User: How does a binder grip a surface that mixes charged groups with greasy and aromatic ones? The target is a DUF4926 domain-containing protein from Eubacteriales, and the binder is a nanobody, with each chain numbered sequentially.

Target: MYYKQVMLYAVRTPCGEDVIEGEFVGVRTKSGNEYYGILYDVGSEELKVVVVTDSDKEVSIKYSDIESLSPESKDF

Starting binder: QVQLAESGGGLVQPGGSLRLSCSASGGSSVFLIMGWYRQAPGKQRELVASIRTNSKGITNYADSVKGRFTISRDNVEKRVYLEMNNLKPEDTAVYYCNADRVRSDYWGQGTQVTVSS

Modelled complex:
């Protein structure tokens, strides 16, 4: 093991929590959909979550559609 | 269990070229940063090149390889490549693939690159 410099993007939630690319997250949308996976890409208007399964499905979610975003435990 | 496999190493003359490849298997292959490090005998392992695998595509290179090496990624095959051109004897090292998921990272076993006249 040795030290590495990394630079990561984060999204700041309305309650002031910073959620960093690479974290496992849960996202609930305003329409009631729920997604669990890796916060893969933090963009200017949307984020992408990869649902970690056999298919590694990508889901793009606009910030305007997010009801809640929270860190989750991985490897359930 | 995630496993990384390197290929493409070998013996080459100064001025020559090699292309290294790294692929991930075993479990999810979703990573934020993939890259190449190298270690020559008696030296510390050093960054050669890295690439962010998401839409940002940001690359980073060691000063000693800028203009000669190019890192790229194939989203379809989920591989990362290192194109090495104009190779020099000082590039001789074991080259390691690294894949980073922030809270954990994974390393390949390494592939030898030898540049000798």

Model: It has to cover the nonpolar patches while finding partners for polar groups that lose their water. Here the site spans strands and loops. All the structures and binding effects we discuss are computed, not measured.

User: In CDR2, Asn54 hydrogen-bonds to the target's Glu21 and Tyr40 backbone, and rests against Tyr40 and Asp41. What's your verdict on N54D: help, hindrance or neither?

Model: A predicted help, so it becomes the current lead. Asp54 keeps the packing but sits near the target's like-charged Glu21 and Asp41. Binder Arg52 gains contact with target Tyr9, while binder Lys56 loses its salt bridge to Glu21. These contacts don't readily explain the gain.

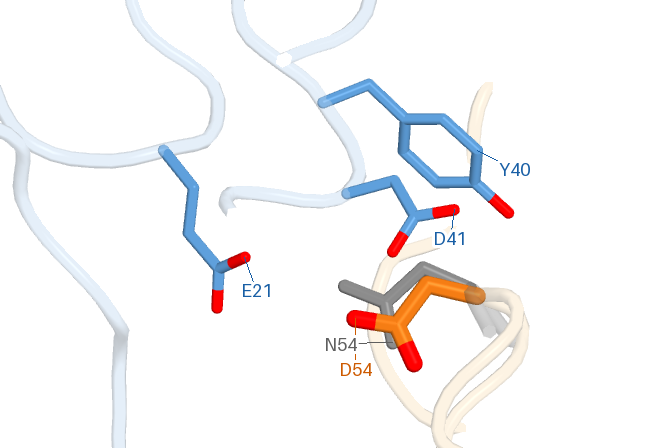
N54D beside the target's Glu21, Tyr40 and Asp41, with the old side chain gray, the new one orange and target residues blue. Throughout, dashed lines are the polar contacts of just the one model drawn; only those that persist from model to model count as bonds in the text.

User: Leu32, in CDR1, lies against the target's Glu21, Gly22 and Tyr40. Is L32E neutral for binding?

Model: No, it's predicted to be highly detrimental. No reliable bound arrangement emerges, possibly because a carboxylate would be partly buried beside the target's Glu21.

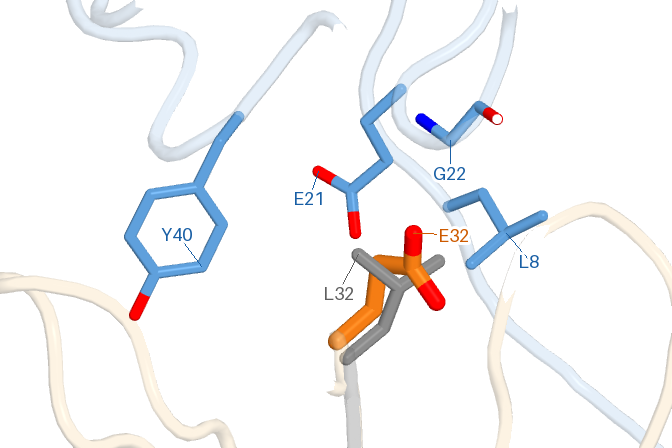
L32E with the target's Leu8, Glu21, Gly22 and Tyr40.

User: Arg52, in CDR2, hydrogen-bonds to the target's Met7 backbone, touches Tyr9 and forms a salt bridge with Glu21. Would you keep R52K or drop it?

Model: Drop it; predicted binding suffers. Lysine retains only the salt bridge, suggesting that arginine's broad guanidinium group supplies more than charge.

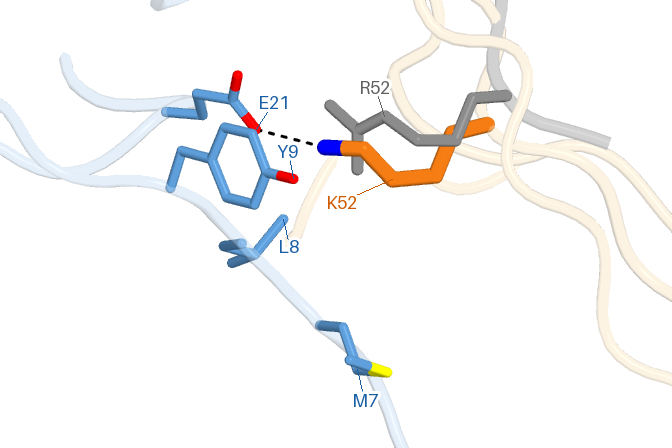
R52K with the target's Met7, Leu8, Tyr9 and Glu21.

User: Does R52F, replacing that same arginine, push affinity up or down?

Model: Far down, in the prediction, with no dependable binding geometry. Phenylalanine offers neither the charge nor the hydrogen bond, which may be why it fares worse than lysine.

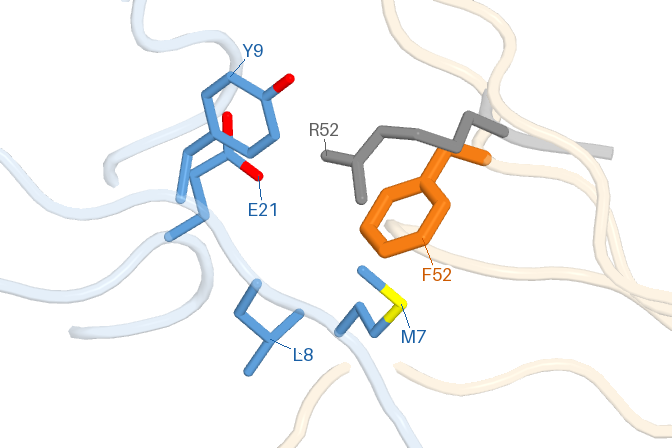
R52F with the target's Met7, Leu8, Tyr9 and Glu21.

User: Back at Leu32, against the target's Glu21, Gly22 and Tyr40, tell me if L32I compromises binding.

Model: It doesn't; it strengthens modelled binding and joins N54D in the current lead. Ile32 touches the target's Glu21 and Tyr40 but no longer Gly22. Nothing is added, so a better fit of the branched, nonpolar shape is only a guess.

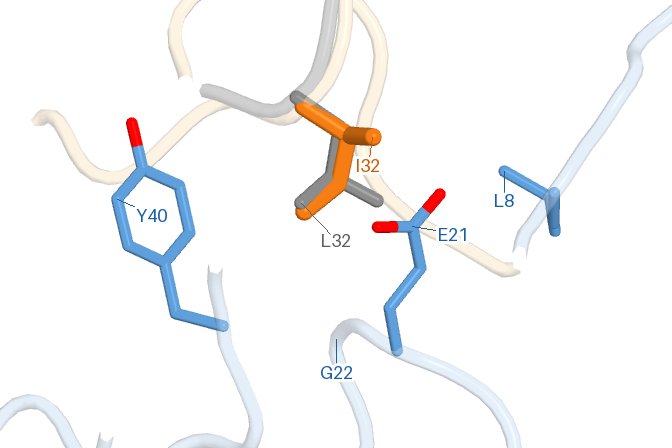
L32I with the target's Leu8, Glu21, Gly22 and Tyr40.

User: Lys56, in CDR2, leans on the target's Tyr9, pairs with Asp41 and hydrogen-bonds to the Val42 backbone. Could K56F give a tighter hold?

Model: No, a much looser predicted hold. The ring meets the target's Tyr9 and Gly43, but the polar links vanish, and binder Asp54 lets go of target Tyr40. Packing apparently cannot replace the charged amine.

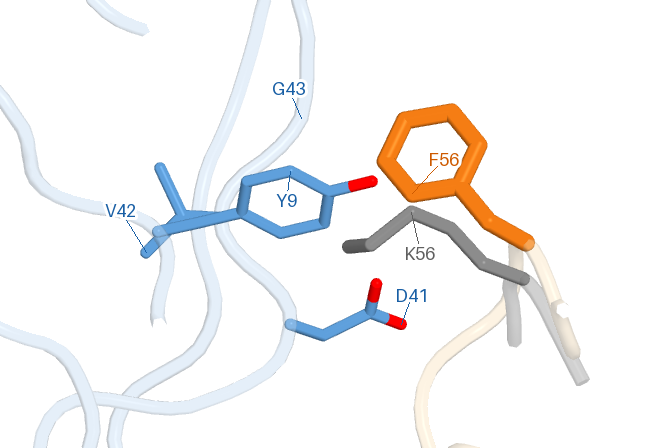
K56F with the target's Tyr9, Asp41, Val42 and Gly43.

User: And your verdict on K56N, which puts an amide in that lysine's place?

Model: A large hindrance, as computed. Asn56 only grazes the target's Tyr9. It is probably too short to reach the lysine's partners, and it lacks the charge.

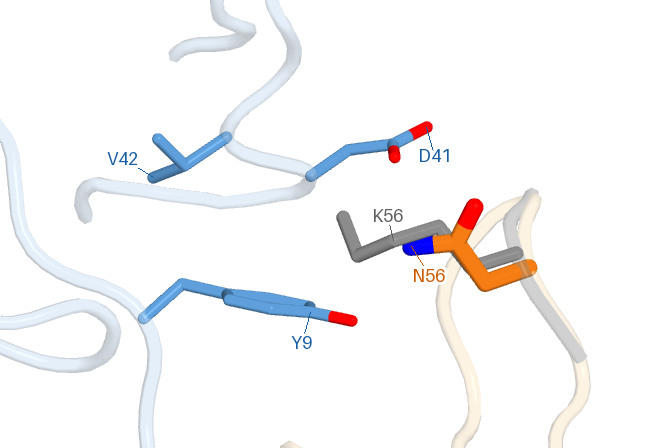
K56N with the target's Tyr9, Asp41 and Val42.

User: Ile32 sits against the target's Glu21 and Tyr40. Is I32H a neutral change?

Model: No, it's expected to be severely detrimental, and the complex cannot be modelled with confidence. Together with the glutamate result, this suggests the spot prefers an aliphatic side chain to a polar one.

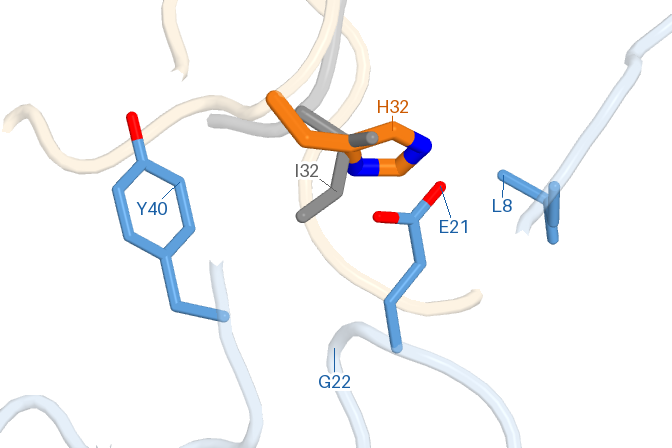
I32H laid onto the earlier design's pose, with the target's Leu8, Glu21, Gly22 and Tyr40.

User: Phe31, in CDR1, only brushes the target's Tyr40. Keep F31L or drop it?

Model: Keep it; predicted binding improves, and the current lead is now F31L/L32I/N54D. Leu31 is just as peripheral, but binder Val30 gains target Val50, and binder Ile32 trades target Tyr40 for Leu8. The smaller residue may let the loop settle differently.

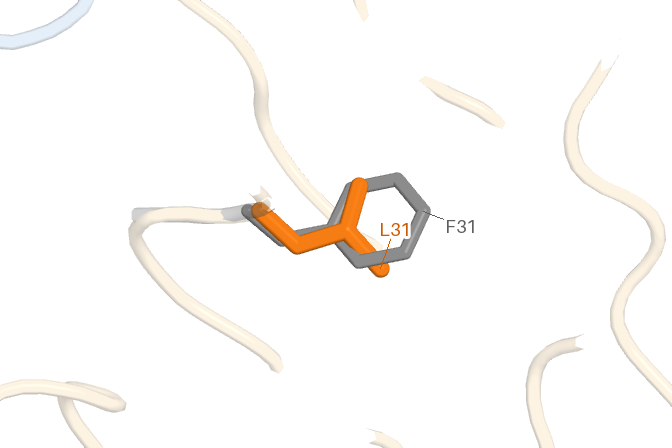
F31L, with no target residue close enough to be drawn.

User: In this lead, Lys56 still engages the target's Tyr9, Asp41 and Val42. Does K56F move affinity up or down here?

Model: Sharply down again, by prediction. Phe56 contacts only the target's Gly43, and binder Asp54 again releases target Tyr40. The lysine may help seat the surrounding loop.

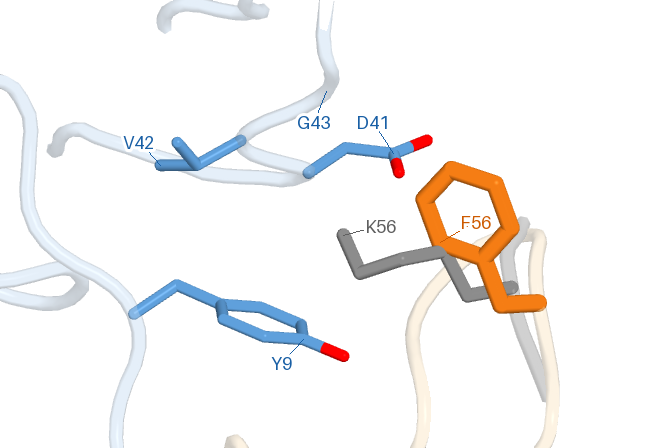
K56F with the target's Tyr9, Asp41, Val42 and Gly43.

User: Asp100, in CDR3, forms a salt bridge with the target's Lys4. Tell me whether D100T compromises binding.

Model: Yes, modelled binding is compromised. Threonine hydrogen-bonds to that lysine, but a neutral hydroxyl seems a weaker partner than a carboxylate.

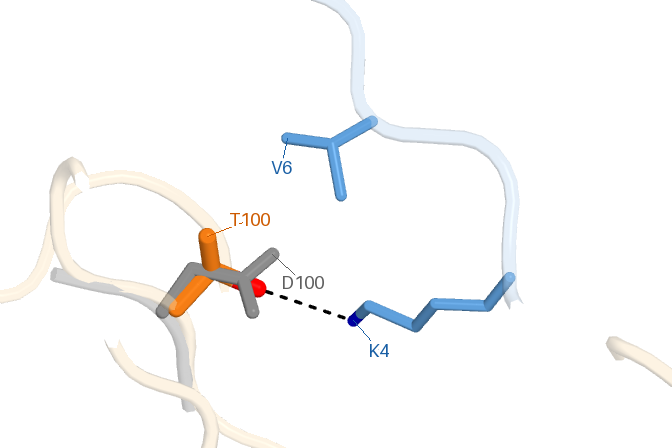
D100T with the target's Lys4 and Val6.

User: Ser28, in CDR1, has no stable contact with the target in the current lead. Could S28N tighten the hold?

Model: No, the predicted hold stays similar, and the lead stands. Asn28 merely skims the target's Ser55, probably too lightly to matter.

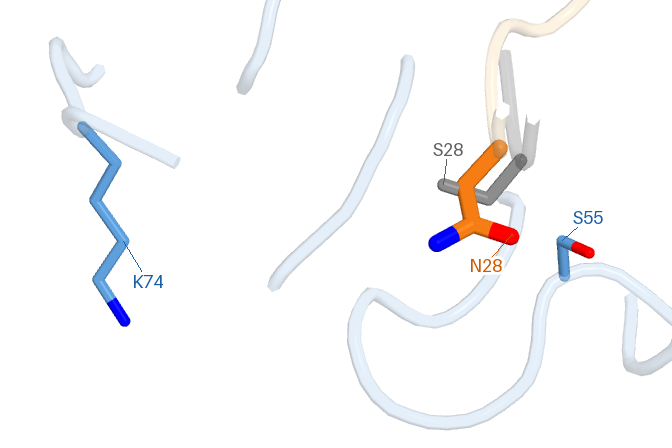
S28N with the target's Ser55 and Lys74.

User: Arg101, in CDR3, also lacks a lasting partner on the target. Is R101T a help, a hindrance or neither?

Model: Neither, really, as computed, so it isn't carried forward. Threonine finds no partner either, so this side chain seems to lie outside the interface.

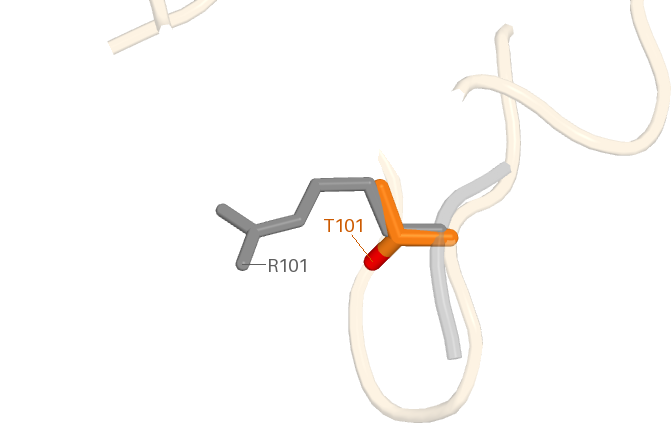
R101T, with no target residue near enough to show.

User: Returning to Asp100 and its salt bridge with the target's Lys4, is D100N neutral?

Model: No, it's predicted to be detrimental. Asn100 makes only glancing contact with the target's Lys4 and Val6. Since asparagine nearly matches aspartate in shape, both steps at this position point to the lost charge.

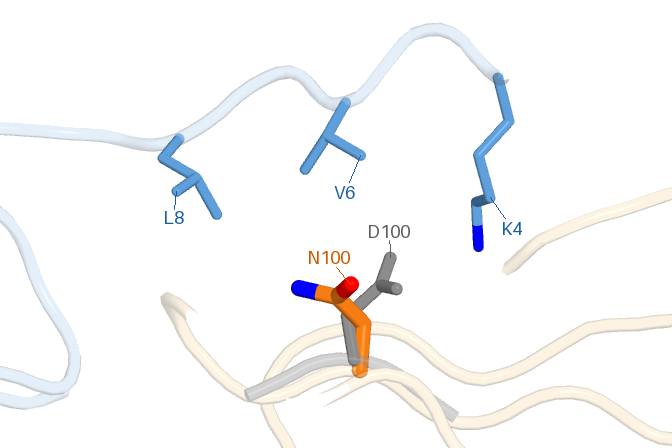
D100N with the target's Lys4, Val6 and Leu8.

User: Ser104, in CDR3, makes no consistent contact with the target. Would you keep S104R?

Model: Either way; expected binding doesn't shift, and the lead keeps serine. Arginine forms no lasting contact either, so its charge presumably goes unused.

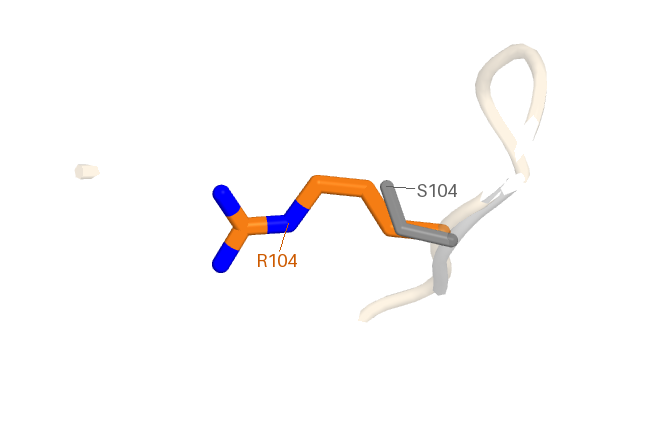
S104R, with no target residue within drawing range.

User: Ser55, in CDR2, hydrogen-bonds to the target's Asp41 through both backbone and side chain. Which way does S55G push affinity?

Model: Steeply down, in the model, with no trustworthy docked structure. Glycine removes the hydroxyl and adds flexibility, either of which could unsettle the loop.

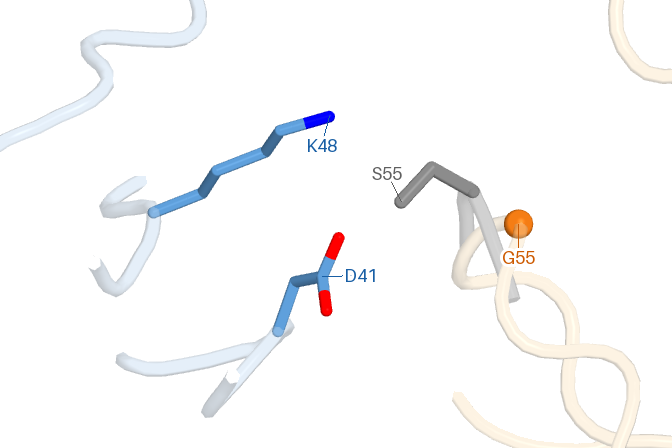
S55G with the target's Asp41 and Lys48.

User: Val102, in CDR3, rests on the target's Ile20, Gly22 and Glu23. Does V102T compromise binding?

Model: No, predicted binding is intact but no better, so valine stays. Thr102 touches the target's Ile20 and Gly22 and hydrogen-bonds to the backbone of Glu21 and Gly22. Those bonds may just repay the cost of stripping water from its hydroxyl.

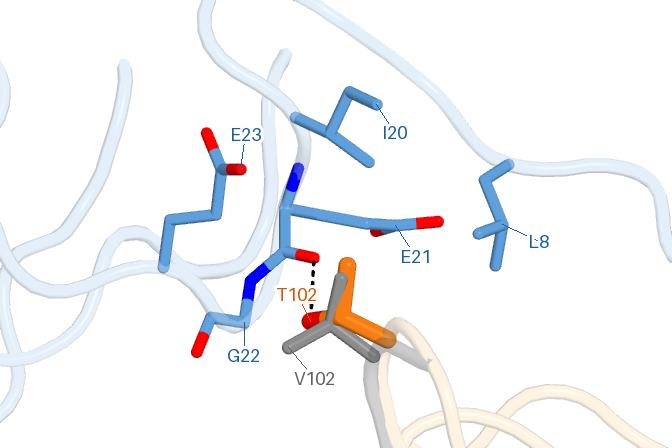
V102T with the target's Leu8, Ile20, Glu21, Gly22 and Glu23.

User: Which design is best overall?

Model: F31L/L32I/N54D, which is predicted to bind far better than the start and has a confidently modelled interface.

Final binder: QVQLAESGGGLVQPGGSLRLSCSASGGSSVLIIMGWYRQAPGKQRELVASIRTDSKGITNYADSVKGRFTISRDNVEKRVYLEMNNLKPEDTAVYYCNADRVRSDYWGQGTQVTVSS

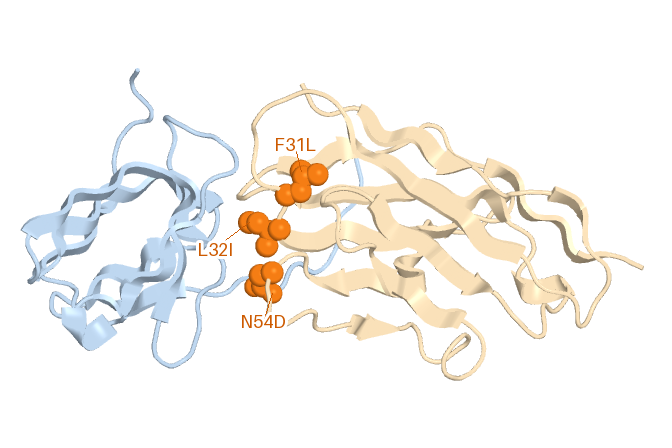
The final complex, with the target pale blue, the binder pale orange and side chains that differ from the start as orange spheres.

User: So what does this target want from a binder?

Model: The predictions favor a CDR2 that meets the target's acids with hydrogen-bond donors and positive charge: Arg52 for Glu21 and the Met7 backbone, Ser55 for Asp41, and Lys56 for Asp41 and the Val42 backbone. Among these, aspartate is preferred to asparagine at binder position 54, despite the nearby like charges.

In CDR1 they favor aliphatic residues, with Leu31 at the edge and Ile32 against the target's Leu8 and Glu21. In CDR3 they favor a carboxylate at position 100 for the target's Lys4. Binder Tyr37, Asn98 and Asp105 also meet that lysine, and binder Thr53 bonds to target Tyr40, though no mutation tests them.

Binder positions 28, 101, 102 and 104 tolerate the changes tried, without predicted gain. The changes to avoid are glutamate or histidine at 32, lysine or phenylalanine at 52, glycine at 55, and loss of the charge at 56 or 100.